Researcher: The target is the molybdopterin synthase sulfur carrier subunit from Gammaproteobacteria, and the binder is a nanobody, numbered sequentially along its chain.

Target: MKANQIHIRFFASLREAVGCAELVQPLSEACQAADLLTMLANRKELAAVDFAERNLLVAINQQLAGWQDWVTPGDEVAFFPPVTGG

Starting design: QVQLQESGGGLVQAGGSLRLSCAASRSSISNYVVNWYRQPPGMQRELVATIILGDRTDYADSVKGRFTISRDRARNTVYLQMNSLKPEDTGVYYCNAEDIKAPVGDAYDYWGQGTQVTVSS

Co-folded model of the target and the binder:
Amino acid sequence: MKANQIHIRFFASLREAVGCAELVQPLSEACQAADLLTMLANRKELAAVDFAERNLLVAINQQLAGWQDWVTPGDEVAFFPPVTGG
Amino acid sequence: QVQLQESGGGLVQAGGSLRLSCAASRSSISNYVVNWYRQPPGMQRELVATIILGDRTDYADSVKGRFTISRDRARNTVYLQMNSLKPEDTGVYYCNAEDIKAPVGDAYDYWGQGTQVTVSS
């Protein structure tokens, strides 16, 4: 049975800006990570955070990912502040 | 759950350098996003530096170019190299580890006890 949701985590300075470490996002079908970010930007509780301006990194199930990578119901998705190096 | 122990704080003259260490035990530091916070006297804690997956880093504007966070996996330790110290860098420095894999609803971050840094003018 699909979970019809994903779990989202925010880390470091992004967590500070968002004001929470985690939230649940309804998701009934797969979408690209970029589409997920758009869904989050539309949530009222996140209106003060400009996700597009921040040049975030995304991880899907603990692996760094690209914005065209697919997120499916049941996944864990983590967002990180703009970072360098590595 | 991870345990964190900070060390390396002390008294230093302005313009000097210190290296803080955050030694982890009971879990590999590689499984965490590691942050350094500082709490100046009479002020709230503020985020100073972060190291995430792939050893990518981010810094508060006030310390960019002066502070460097790094990770030594062999020693299970995260460092904060602090150069060109200013009196306004004075405070208690705390290591914080955020667990990337924590189940939803469980404790997701852990704090060390702090180490005092005092920068004299």

How does it sit?

Modeller: Every structure and binding effect here is a model's prediction, with no assay behind it. The binder's CDR2 covers target L64, F80 and V83, and its T57 pairs backbones with target T84. CDR3 runs along target H7, R9, F11, E22 and Q62, while binder E98 and D109 form salt bridges with target R15. Framework Y37 hydrogen-bonds to target R15 and E16.

Researcher: Does L53→V/K101→I/A102→L gain or lose affinity?

Modeller: It loses predicted affinity. In CDR2, the shorter valine keeps target L64 but no longer reaches F80. In CDR3, position 101 loosens from target Q62, and backbone bonds from 102 to target R9 and from 105 to target E22 disappear, though binder D99 gains one to R9. No single mutation can be blamed.

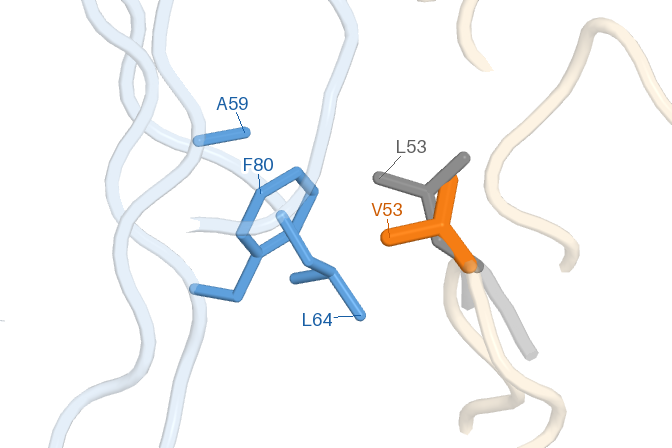
L53→V beside target A59, L64 and F80, with the old side chain gray, the new one orange and the target blue. Dashes in these pictures mark polar contacts in a single prediction; the description keeps to bonds found in a majority of the models.

Researcher: Would I52→P/L53→D/T57→S bind any differently?

Modeller: Yes, far more weakly in the prediction, with no reliable placement. These CDR2 positions covered target L64, F80 and V83 and bonded to T84. A charge against that greasy patch, or a proline distorting the backbone, could be responsible.

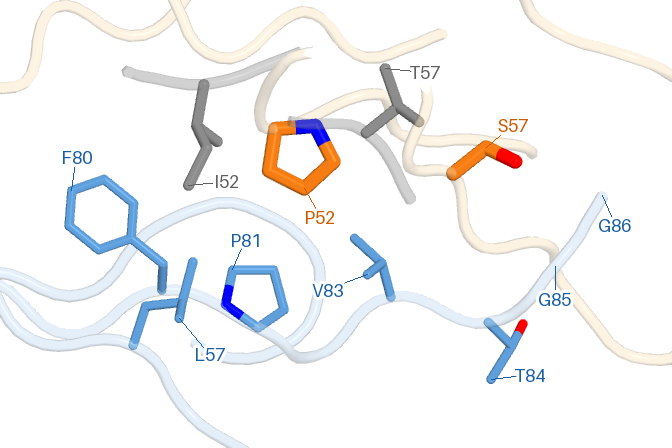
I52→P and T57→S near target F80, V83 and T84.

Researcher: Your verdict on G54→Y?

Modeller: Neither help nor hindrance, as modelled. The CDR2 glycine only grazed target G86. Tyrosine lies against target L64, but binder R56 leaves target T84, so the changes may cancel.

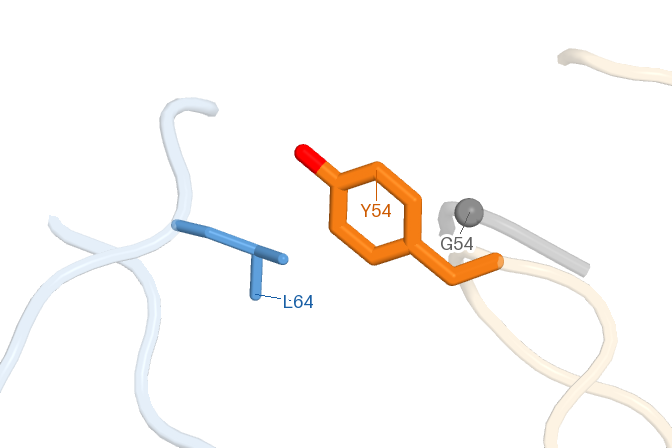
G54→Y beside target L64.

Researcher: Does D55→I/D58→L/D99→L gain or lose?

Modeller: It loses heavily in the prediction and has no dependable pose. The CDR2 aspartates only skimmed the target's tail and S13, and CDR3's D99 skimmed target R9 and F11. Such light contacts don't explain the loss.

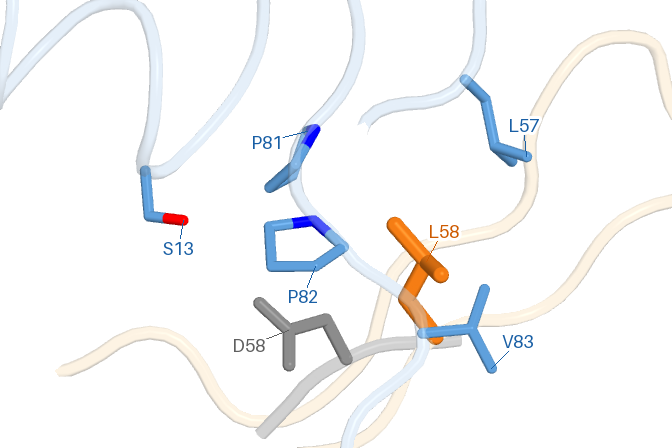
D58→L near target S13, P81, P82 and V83.

Researcher: Would L53→F change binding?

Modeller: Yes, it is predicted to bind more strongly and becomes the running best. Like leucine, phenylalanine rests on target L64 and F80, and its broader ring probably fills that hydrophobic patch better. The gain comes despite binder R56 leaving target T84 and binder I100 leaving target Q62.

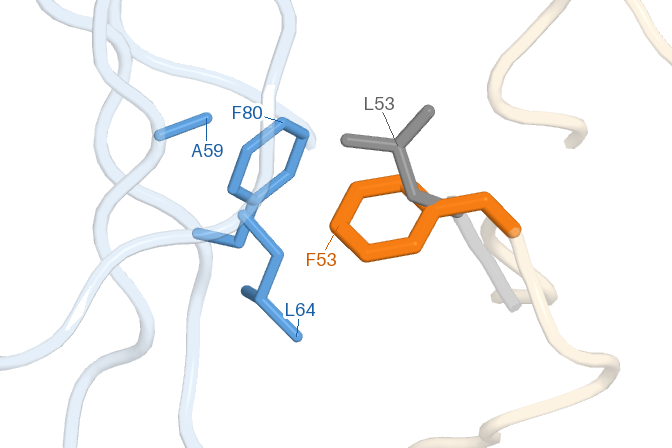
L53→F beside target A59, L64 and F80.

Researcher: Is E98→Y a help or a hindrance?

Modeller: A major predicted hindrance, leaving the placement uncertain. This CDR3 glutamate lay against target F11, hydrogen-bonded to the backbone of target A12 and paired with target R15. A bulky, neutral tyrosine cannot make that salt bridge, which likely matters.

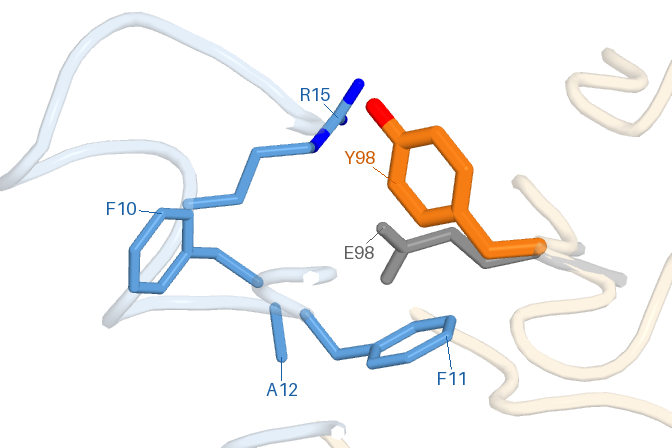
E98→Y, laid onto the earlier design's pose, with target F11, A12 and R15.

Researcher: Does D55→F gain or lose?

Modeller: It loses a great deal of computed affinity. Aspartate brushed target T84 through G86, while phenylalanine finds no lasting partner. Binder I52 also shifts from target V83 to P81, suggesting that CDR2 is disturbed.

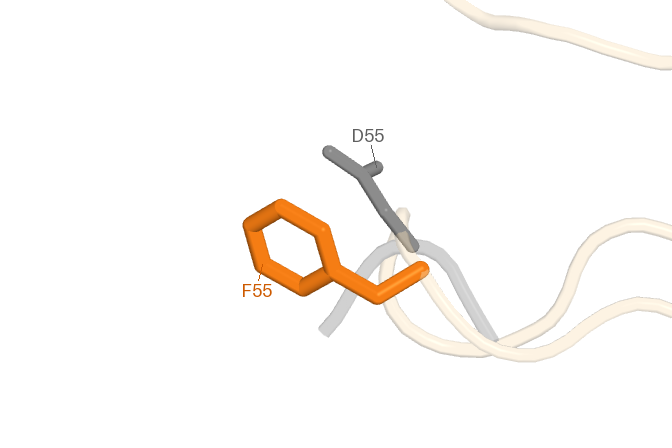
D55→F, with no target residue close enough to draw.

Researcher: Would D99→P bind differently?

Modeller: Yes, much more strongly by prediction, so it joins F53 in the running best. Both residues make a backbone bond to target R9, and proline may stiffen CDR3 in a useful shape. Binder I100 moves from target F11 to Q62, binder A102 switches its backbone bond from target R9 to E76, and binder Y108 settles on R9. Binder Y37 loses its bond to target R15.

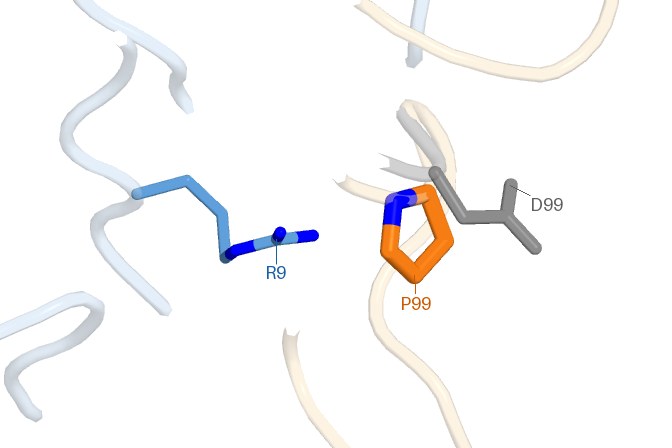
D99→P beside target R9.

Researcher: Your verdict on R56→T?

Modeller: A severe hindrance in the model, with no trustworthy pose. The long CDR2 arginine lay across target L57 and V83, a span that short, branched threonine probably cannot cover.

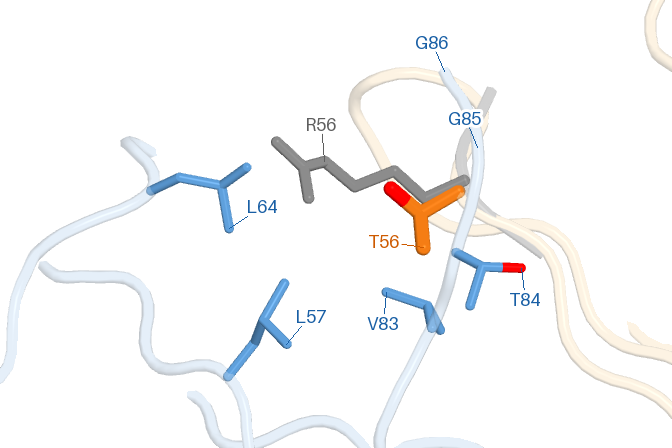
R56→T, laid onto the earlier design's pose, near target L57, L64 and V83.

Researcher: Does Y108→F gain or lose?

Modeller: It loses predicted affinity. The CDR3 ring still meets target R9, A21 and E22, but without the hydroxyl it drops target H7. That may contribute, and new packing between binder A102 and target E76 doesn't compensate.

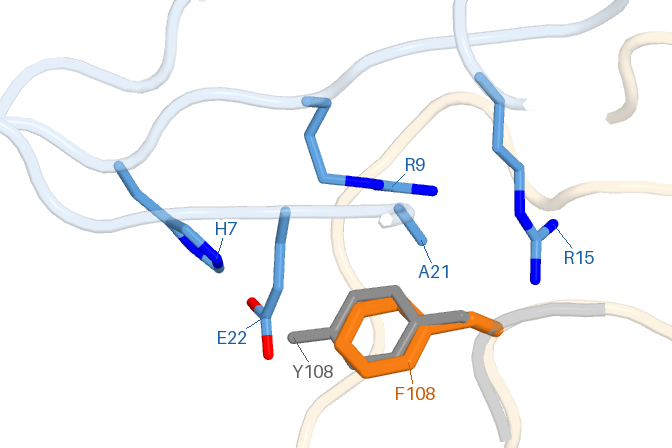
Y108→F among target H7, R9, A21 and E22.

Researcher: Would D55→G make a difference?

Modeller: Yes, computed binding is far weaker. The light touch on the target's tail goes, although binder Y108 gains a hydrogen bond to target E22. Since glycine suffers as phenylalanine does, bulk alone isn't the explanation. Aspartate may support the CDR2 turn.

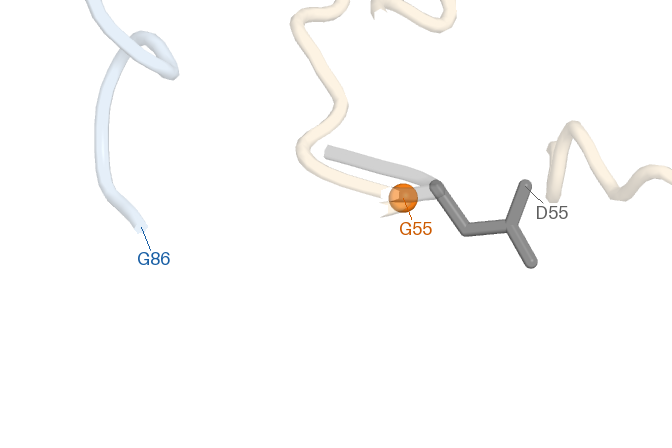
D55→G near target G86.

Researcher: Is D55→S a help or a hindrance?

Modeller: A predicted hindrance, though milder than glycine or phenylalanine. Serine skims target T84 through G86 just as aspartate does, so contacts don't account for it. A small polar group may partly replace the carboxylate.

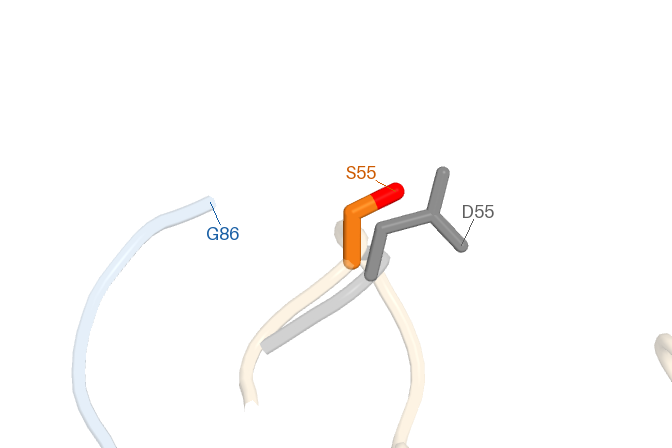
D55→S near target G86.

Researcher: Does P99→M gain or lose?

Modeller: It loses sharply in the model. The backbone bond to target R9 survives, but binder I100 leaves target Q62, binder A102 loses its bond to target E76, and binder D109 stops packing against target R15. That fits proline organising the surrounding loop.

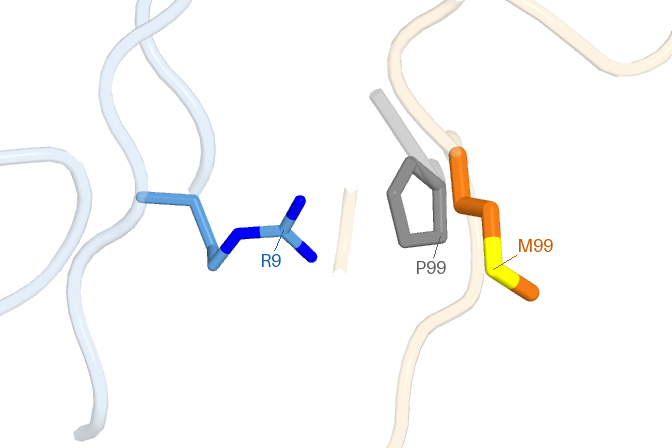
P99→M beside target R9.

Researcher: Would A102→Y bind differently?

Modeller: Yes, predicted binding is much weaker. Tyrosine meets target R9 and hydrogen-bonds to target E22, but alanine's backbone bond to target E76 goes. Binder I100 leaves target Q62 and binder Y108 leaves R9, so the ring probably displaces the loop.

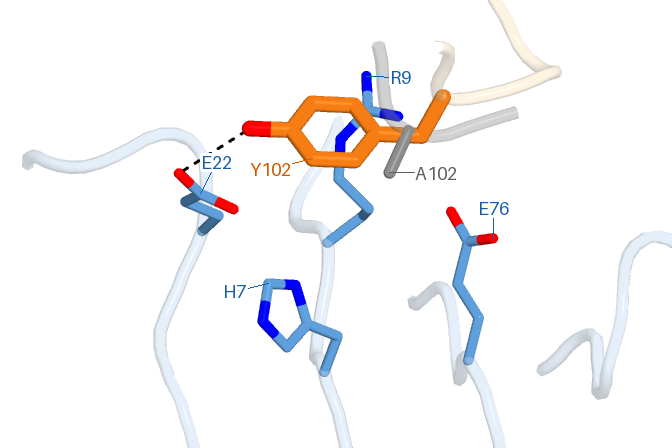
A102→Y among target H7, R9, E22 and E76.

Researcher: Your verdict on K101→S/P103→S/Y108→K?

Modeller: A predicted help, and all three carry into the running best. S101 keeps lysine's contact with target Q62 and adds a hydrogen bond to target E76. Position 103 shifts from grazing target R9 to grazing H7 and E22, while K108 gives up tyrosine's contacts, so that ring is dispensable in this combination.

Binder A102 gains a backbone bond to target H7, and binder Y37 and E98 engage target R15 more, though binder D109 packs less there and binder V33 leaves target F80. CDR3 may seat better overall, but the credit cannot be divided.

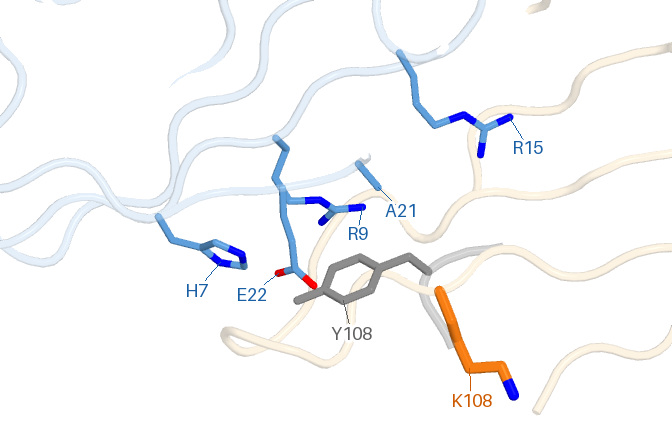
Y108→K near target H7, R9, A21 and E22.

Researcher: Does R56→N/I100→V/S101→N gain or lose?

Modeller: It loses a lot of predicted affinity. N56 keeps target V83 but drops L64, and binder I52 leaves V83. V100 and N101 both hold target Q62 and add hydrogen bonds, to target R9 and Q62 respectively. However, the bonds from 101 and 102 to target E76 vanish, as does the one from 102 to target H7. Either loop could be responsible.

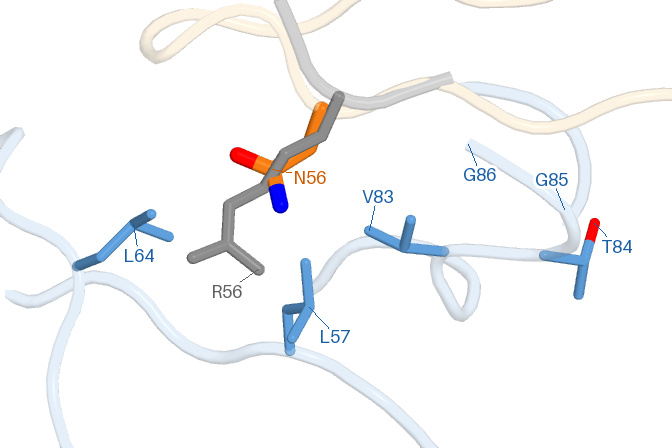
R56→N near target L57, L64 and V83.

Researcher: Would P99→D/S101→R/S103→P bind differently?

Modeller: Yes, far more weakly as computed. D99 keeps the backbone bond to target R9, but R101 loses the bond to target E76 and scarcely meets Q62, and P103 has no stable contact. Binder I100 leaves target Q62, and binder A102 bonds to target R9 instead of H7. Undoing the helpful proline at 99 is a plausible cause, though it isn't isolated here.

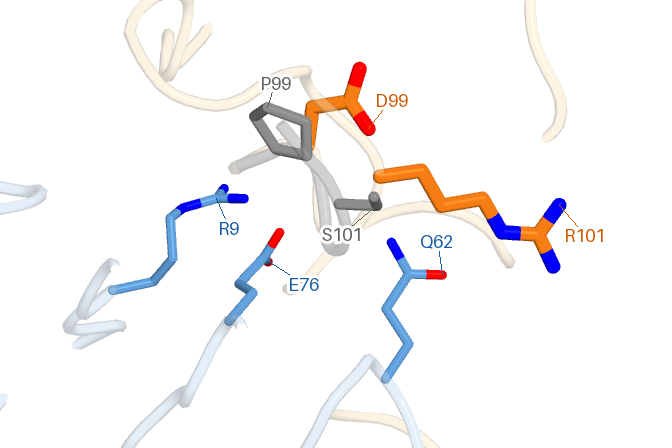
S101→R and P99→D near target R9, Q62 and E76.

Researcher: Which design is best overall?

Modeller: The one carrying L53→F/D99→P/K101→S/P103→S/Y108→K. It has a confidently modelled interface and is predicted to bind far better than the start.

Its sequence: QVQLQESGGGLVQAGGSLRLSCAASRSSISNYVVNWYRQPPGMQRELVATIIFGDRTDYADSVKGRFTISRDRARNTVYLQMNSLKPEDTGVYYCNAEPISASVGDAKDYWGQGTQVTVSS

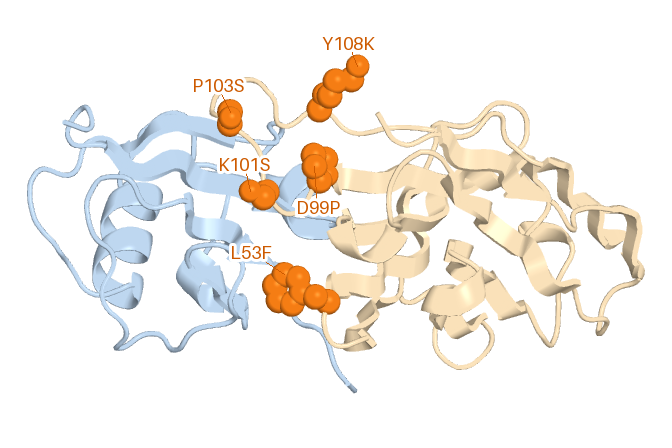
The final complex, with the target pale blue, the binder pale orange and the changed side chains as orange spheres.

Researcher: What does this target want from a binder?

Modeller: The predictions favor hydrophobic cover for target L64, F80 and V83, from isoleucine at binder 52, phenylalanine at 53 and the long arginine at 56, with binder T57 pairing backbones with target T84. They favor acidic partners for target R15, especially binder E98, alongside binder D109 and the hydrogen-bonding Y37. In CDR3 they favor proline at 99, alanine at 102 and, as part of a combination, serine at 101, with the loop bonding to target H7, R9, E22 and E76.

They argue against shortening 56, putting a bulky ring at 98 or 102, or replacing P99. They also favor keeping aspartate at 55, even though it hardly meets the target.